# Mutating a nanobody against a DUF6968 family protein

Our target is a DUF6968 family protein from Brevibacterium aurantiacum: MFTHIFYSHFHGASVRVSMDRPQQQHDGDYYCTVNIQCAKAEVDTSMNAYGVDPFQAIEAAVTIARAQMKHMDPELIVS

Our starting nanobody, numbered sequentially along its chain, is: QVQLQESGGGLVQAGGSLRLSCAASGTTLSRSLAGWYRQAPGKEREFVATIWNDGSTNYADSVKGRFTISRDNAKNTVYLQMNSLKPEDTAVYYCAVLDLYRGVNSYWGQGTQVTVSS

Modelled complex:
Amino acid sequence: MFTHIFYSHFHGASVRVSMDRPQQQHDGDYYCTVNIQCAKAEVDTSMNAYGVDPFQAIEAAVTIARAQMKHMDPELIVS
Amino acid sequence: QVQLQESGGGLVQAGGSLRLSCAASGTTLSRSLAGWYRQAPGKEREFVATIWNDGSTNYADSVKGRFTISRDNAKNTVYLQMNSLKPEDTAVYYCAVLDLYRGVNSYWGQGTQVTVSS
Repeated sequence: MFTHIFYSHFHGASVRVSMDRPQQQHDGDYYCTVNIQCAKAEVDTSMNAYGVDPFQAIEAAVTIARAQMKHMDPELIVS
Repeated sequence: QVQLQESGGGLVQAGGSLRLSCAASGTTLSRSLAGWYRQAPGKEREFVATIWNDGSTNYADSVKGRFTISRDNAKNTVYLQMNSLKPEDTAVYYCAVLDLYRGVNSYWGQGTQVTVSS
């Protein structure tokens, strides 16, 4: 599992973004679960990203994670 | 600057073994997502293997049981041990890295040629 913690100035709290290892579905595609958690903001949300191979699923998950980091702190620079 | 240097490719007879290495600089592999892809002439790039920061792995079905991905954190290097090689494993092999701690950029090596003769 990959985990990143940052401080959101917008919420005044630490935010945890995590990404689990890719797992294979029945149809042969892979998914990667992204979780975003901030107790003070009452956020604990999971989303799945999908790909035809594990790295594509990871790349999709990274895209989701970056979007969620920006949502939790709109002034955050995510390059 | 992140740099990935692949090595260990070459010509080998079917049934033989090779060990590929990917030495990384400018990033820390123990906190990164690393993997191997391959591309044969006239074909699309194909996933081979990936290793997570916790050491868990995934493999393409075509290489399961024959290939093993591993990492040496002290050397900042990821490996692909390739056993029981077949002519269909002939391809350019690419190392890929995602470093979520440094702005979430993927990086790719220049590739190393593996040729398996029948």

Every structure and every effect on binding here is computed, and none is measured.

## T50R

With T50R in place, predicted binding is weaker than for the parent, our best design so far. Thr50, in CDR2, rests against the target's Pro54, while the mutant has no reliable pose. A long, charged arginine may fit poorly there. We keep the parent.

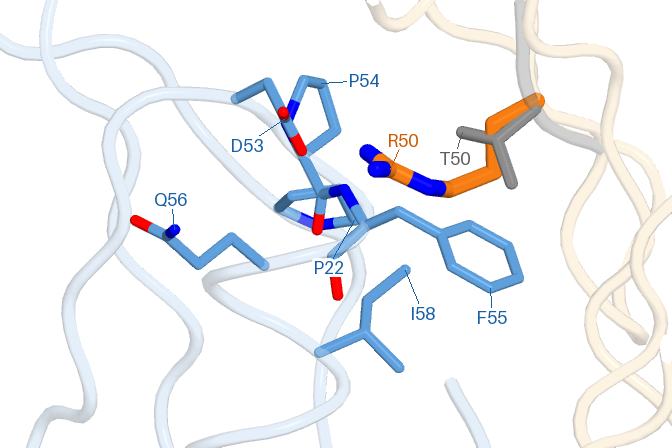
T50R on the parent's pose near the target's Asp53, Pro54 and Phe55, with the old side chain gray, the new one orange and target residues blue. Dashes in these pictures mark polar contacts in a single prediction; the text follows the consensus of the predictions, so the two can differ.

## N58F and V104D

We assess N58F with V104D, and the binder is predicted to outperform the parent. In CDR2, Phe58 keeps the asparagine's contact with the target's Pro54 and adds Pro22, plausibly because aromatic rings lie well against prolines. In CDR3, position 104 trades packing on the target's Val62 for a backbone hydrogen bond to its Arg66. We cannot divide the credit, and both mutations go forward.

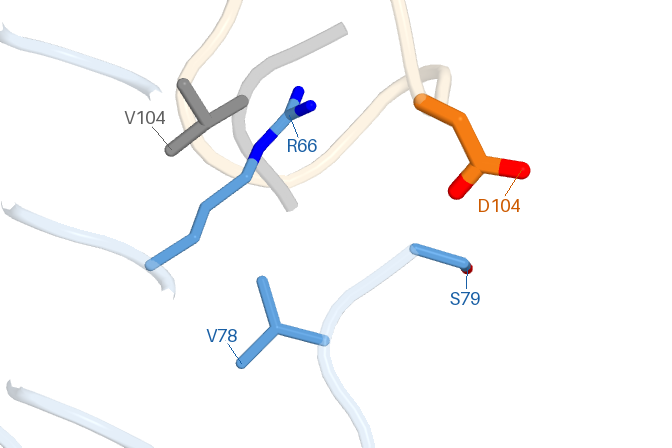
V104D on the new pose, with the target's Arg66, Val78 and Ser79.

## N53T and D104V

For N53T with D104V, the prediction is a loss of affinity. In the parent, Asn53 of CDR2 only brushes the target's Met1 and Phe2, and Asp104 bonds through its backbone to the target's Arg66. Removing a negative charge near that arginine may hurt, but with two changes and no trustworthy pose, we cannot tell. The parent stays.

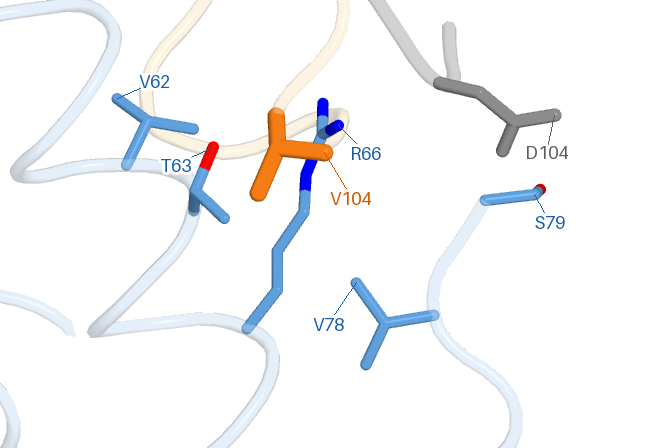
D104V on the parent's pose, with the target's Val62, Arg66 and Ser79.

## N53L

Carrying N53L, the binder is essentially unchanged in predicted binding. Leucine packs against the target's Phe2, which asparagine only grazed, while the binder's Leu100 shifts from the target's Met69 to Val62. An added contact need not be a net gain, and we retain Asn53.

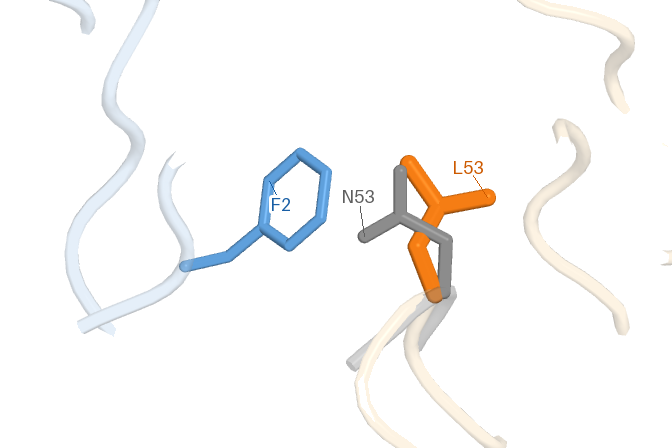
N53L on the new pose, beside the target's Phe2.

## L33F

With L33F in place, modelled binding is far stronger than for the parent. Leu33, in CDR1, packs only on the target's Ile58. Phenylalanine reaches Phe2, Met19, Ile58 and Val62, so the larger ring appears to fill a hydrophobic pocket. The binder's Ser56 and Phe58 also pick up the target's Arg21. This single mutation gives us our new parent.

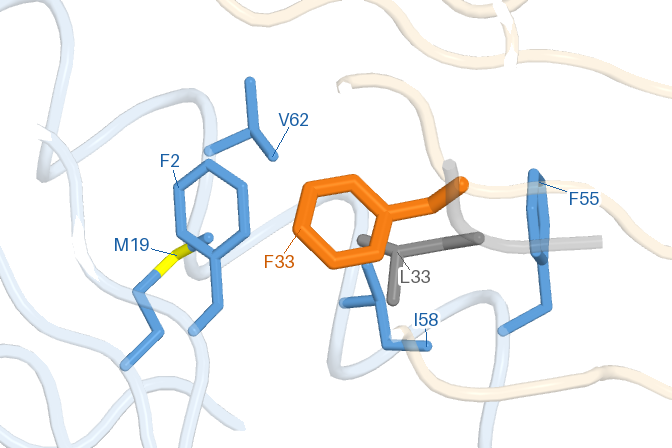
L33F among the target's Phe2, Met19, Phe55, Ile58 and Val62.

## D54W and G103D

Tested together, D54W and G103D are predicted to underperform the parent by a wide margin. Asp54, in CDR2, forms a salt bridge with the target's Arg21; tryptophan gives that up and scarcely reaches the target's Phe2. In CDR3, Asp103 loses glycine's backbone bonds to the target's Arg66 and Ser79, bonding to Val78 instead. Either disruption could be responsible, and we keep neither mutation.

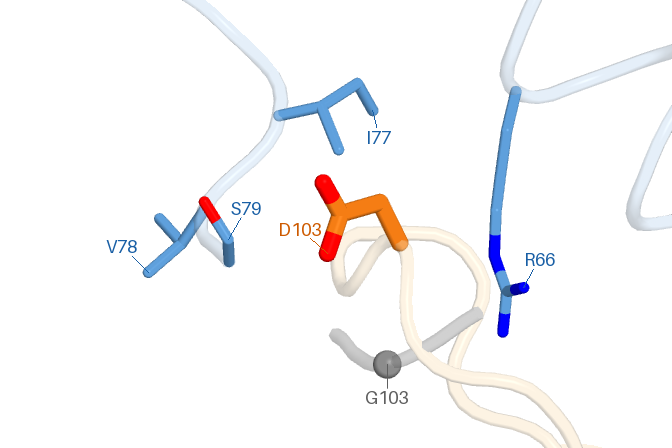
G103D on the new pose, with the target's Arg66, Ile77, Val78 and Ser79.

## F33Y and N53S

F33Y with N53S brings a large predicted loss of affinity. Tyr33 touches the same target residues as phenylalanine, but brings a hydroxyl into nonpolar surroundings, which may be costly. Ser53 also gives up most of the contact asparagine now makes with the target's Phe2. We cannot separate these effects, and the parent stands.

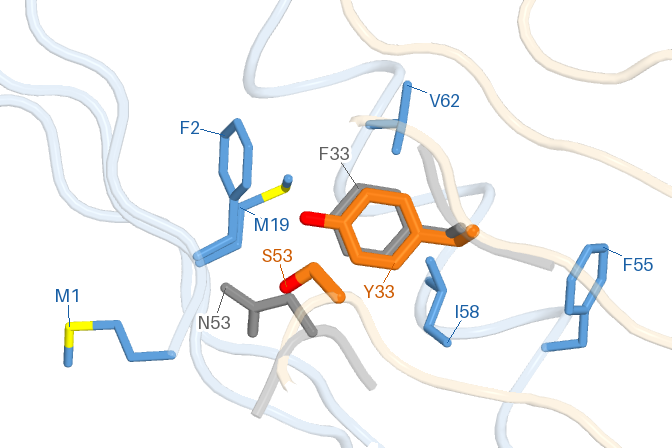
F33Y and N53S, with the target's Phe2, Met19, Ile58 and Val62.

## N53V and R102G

Carrying N53V and R102G, the binder improves in predicted binding. Val53 keeps the contact with the target's Phe2, now with a nonpolar side chain. In CDR3, Gly102 loses arginine's backbone bond to the target's Arg66 and hardly touches the target. Removing a positive charge near Arg66 might help, though the contacts alone don't explain the gain. We carry both forward.

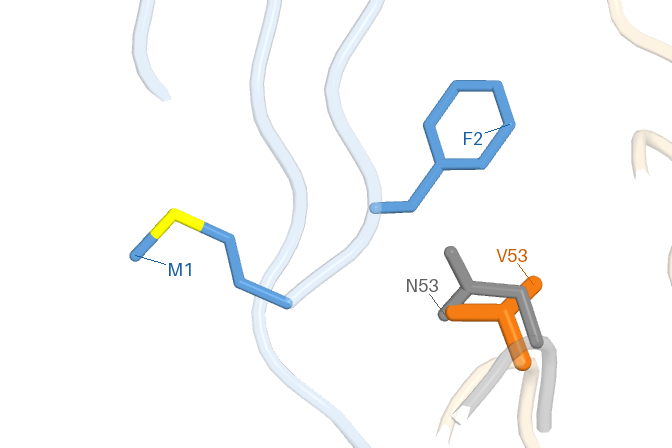
N53V beside the target's Met1 and Phe2.

## V53I and G102D

With V53I and G102D in place, expected binding is much weaker than for the parent. Ile53 still packs on the target's Phe2, and Asp102, like glycine, makes little contact. The binder's Asp104 gains a salt bridge to the target's Arg66, while its Asp99 loses a backbone bond there. None of this clearly explains so large a drop. Both mutations are discarded.

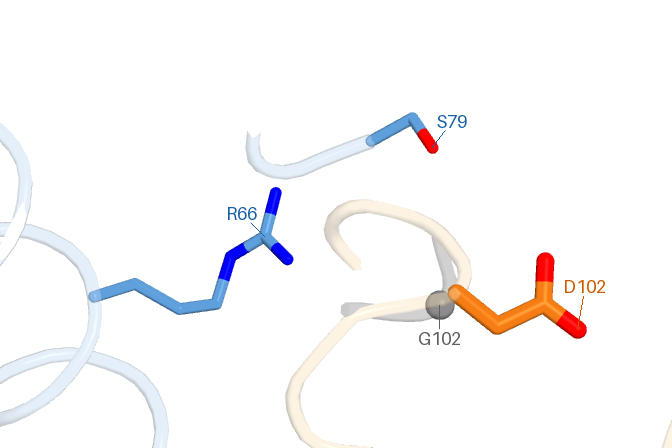
G102D near the target's Arg66 and Ser79.

## V53L and Y101T

Next we assess V53L with Y101T, which the prediction places below the parent. Leu53 preserves the contact with the target's Phe2. Tyr101, in CDR3, hydrogen-bonds to the target's His4 and packs on His4, Met69 and Val78, whereas the shorter threonine keeps only the His4 packing. That lost reach is the likelier cause, although it is not isolated. We keep the parent.

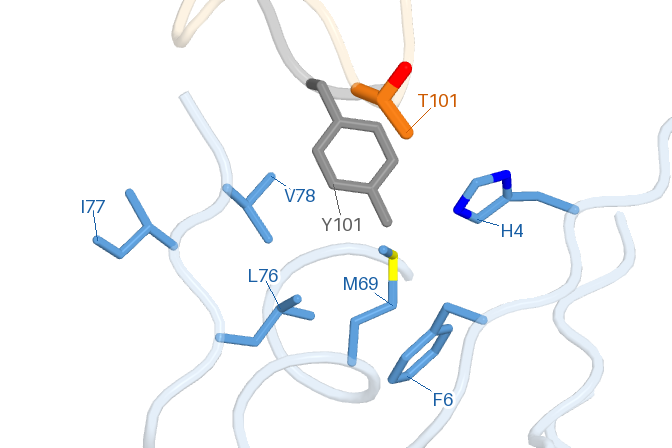
Y101T with the target's His4, Met69 and Val78.

## F33H and V97I

For F33H with V97I, we get a steep predicted fall in affinity. No dependable pose emerges, so we reason from the parent. Histidine would put a smaller, polar ring into the pocket Phe33 fills, while Val97, in CDR3, only skims the target's Phe55. Position 33 is the natural suspect, without proof. Neither mutation stays.

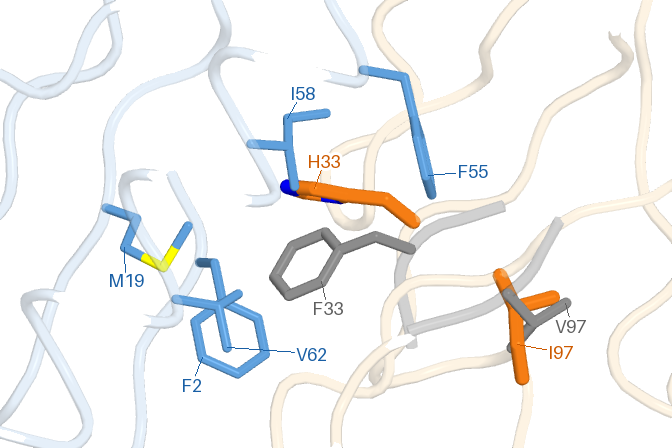
F33H and V97I on the parent's pose, with the target's Phe2, Met19, Phe55, Ile58 and Val62.

## D104E

Carrying D104E, the binder is about level with the parent in modelled binding. Asp104 now lies only loosely against the target's Arg66 and Ser79, and Glu104 makes a backbone hydrogen bond to Arg66. Either acidic side chain seems acceptable here, and we stay with aspartate.

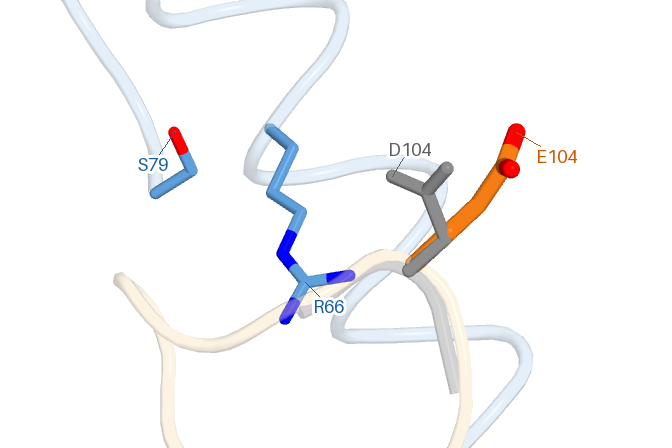
D104E near the target's Arg66 and Ser79.

## F33S and F58W

With F33S and F58W in place, predicted binding is far weaker. Ser33 retains only the target's Ile58, letting go of Phe2, Met19 and Val62. Trp58 keeps phenylalanine's contacts with the target's Arg21, Pro22 and Pro54 and adds Tyr30. The emptied pocket probably dominates, so we learn little about tryptophan itself. The parent remains.

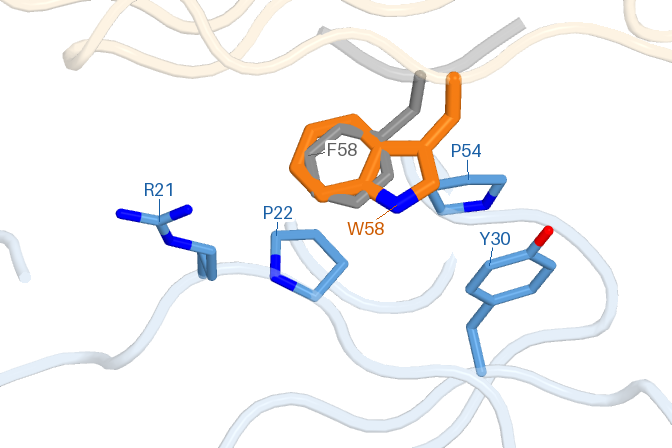
F58W with the target's Arg21, Pro22, Tyr30 and Pro54.

## F33T and D54E

When we assess F33T with D54E, the binder is predicted to fall well short of the parent. Thr33 touches the target's Phe55 and Ile58 but misses the rest of the pocket. Glu54 keeps its charge, yet swaps the salt bridge with the target's Arg21 for a hydrogen bond to the Met1 backbone. Both changes could contribute, and we take neither.

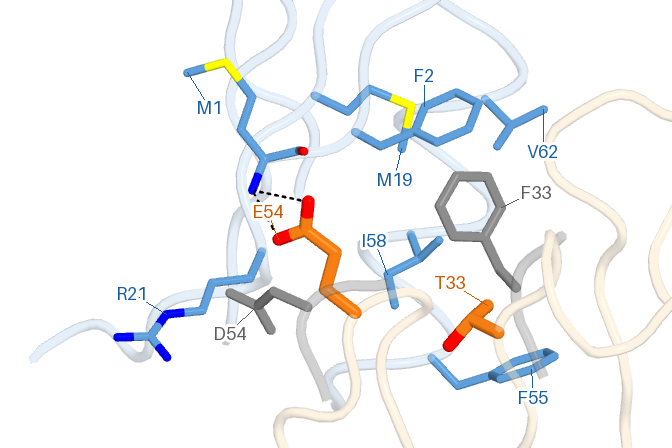
F33T and D54E, with the target's Met1, Arg21, Phe55 and Ile58.

## D54W and L98W

The computed outcome for D54W with L98W is a large loss of affinity. Tryptophan cannot replace Asp54's salt bridge to the target's Arg21. In CDR3, Leu98 packs on Glu59 and Val62 of the target's helix, where a bulkier residue may not fit. Without a credible pose, both explanations are tentative. The parent stays.

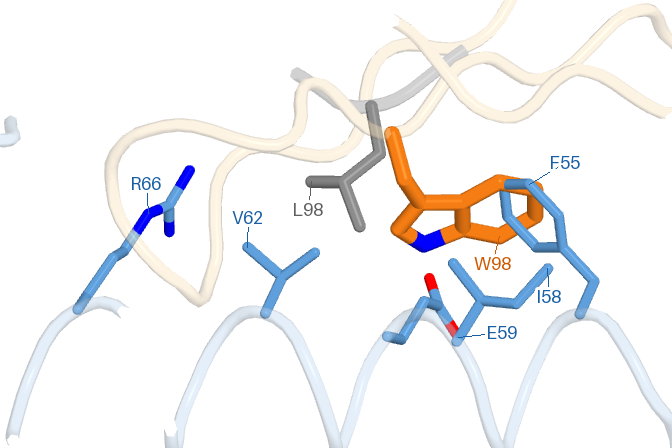
L98W on the parent's pose, with the target's Phe55, Glu59 and Val62.

## D99Y

Carrying D99Y, the binder is impaired in predicted binding. This CDR3 position keeps its backbone bond to the target's Arg66, but its neighbours shift: Leu98 leaves the target's Val62, Tyr101 leaves Met69, and Ser106 loses its hydrogen bond to Glu59. Aspartate may help shape the loop or complement the nearby positive charge. We keep it.

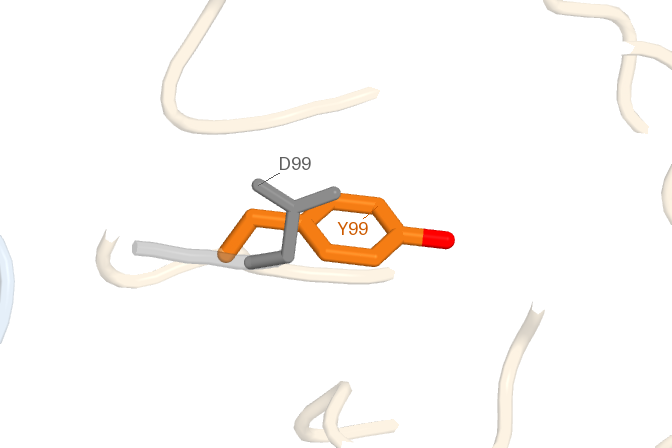
D99Y, with no target residue close enough to be drawn.

## S56K and G103R

With S56K and G103R in place, expected binding is much weaker than for the parent. Ser56, in CDR2, hydrogen-bonds to the target's Arg21, and Gly103 bonds through its backbone to the target's Arg66. Each mutation therefore puts a positive charge near an arginine. Repulsion is plausible, but we have no reliable pose to check. We drop both.

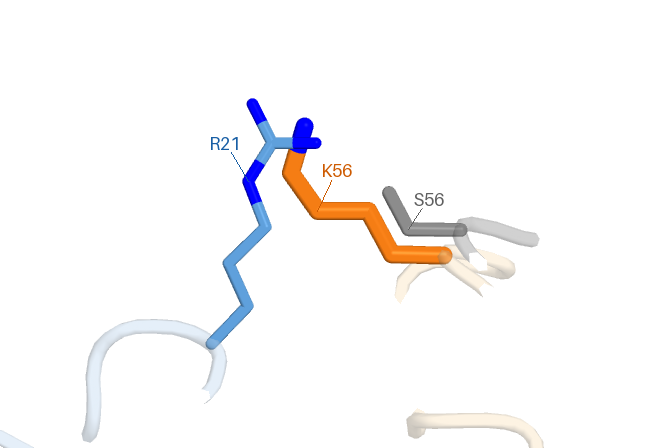
S56K on the parent's pose, beside the target's Arg21.

## A34Y and D54I

We assess A34Y with D54I, and the binder is predicted to trail the parent by far. Ala34, in CDR1, has little contact with the target's Phe55, and a tyrosine there might crowd the nanobody's own fold. Ile54 cannot form aspartate's salt bridge to the target's Arg21. The pose is too uncertain to assign blame, and the parent stands.

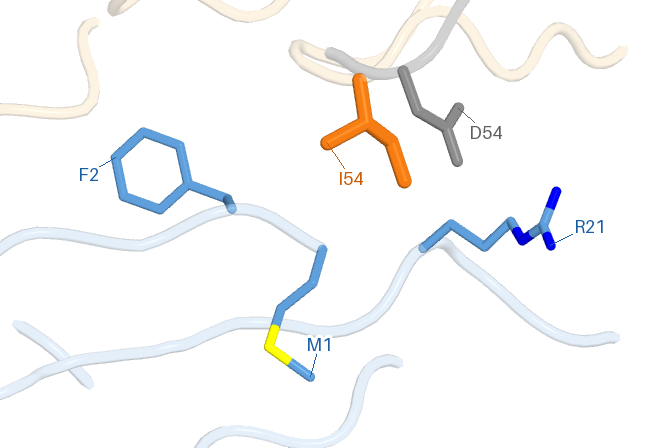
D54I on the parent's pose, with the target's Met1, Phe2 and Arg21.

## L33F, N53V, N58F, R102G and V104D together

Our best design carries these five mutations, has a confidently modelled interface, and is predicted to bind far better than the starting nanobody: QVQLQESGGGLVQAGGSLRLSCAASGTTLSRSFAGWYRQAPGKEREFVATIWVDGSTFYADSVKGRFTISRDNAKNTVYLQMNSLKPEDTAVYYCAVLDLYGGDNSYWGQGTQVTVSS

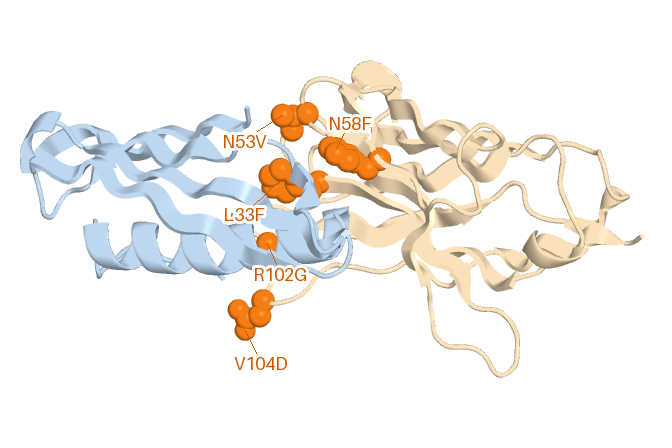
The final complex, with the target pale blue, the binder pale orange and the side chains that differ from the start as orange spheres.

So what does this target want? Most clearly, the predictions favor phenylalanine at binder position 33, filling the pocket of the target's Phe2, Met19, Ile58 and Val62. Smaller or more polar replacements all fare much worse, though each comes with a second mutation.

Around that pocket, they favor nonpolar and aromatic cover. The binder's Trp52 spans the target's Phe2, Met19 to Pro22, and Ile58; Val53 meets Phe2; and Phe58 lies against Pro22 and Pro54. The framework's Tyr37 and Phe47, never varied, cover the target's Asp53 and Phe55.

At the target's Arg21, the predictions favor Asp54 for a salt bridge and Ser56 for a hydrogen bond. In CDR3, they favor Leu98, Leu100 and Tyr101 for packing, with acidic residues at 99 and 104 and glycines at 102 and 103 in a loop that holds the target's Arg66 through its backbone.

They disfavor arginine at 50 and tyrosine at 99 and, less certainly, losing Asp54, shortening Tyr101 or placing positive charge beside the target's arginines.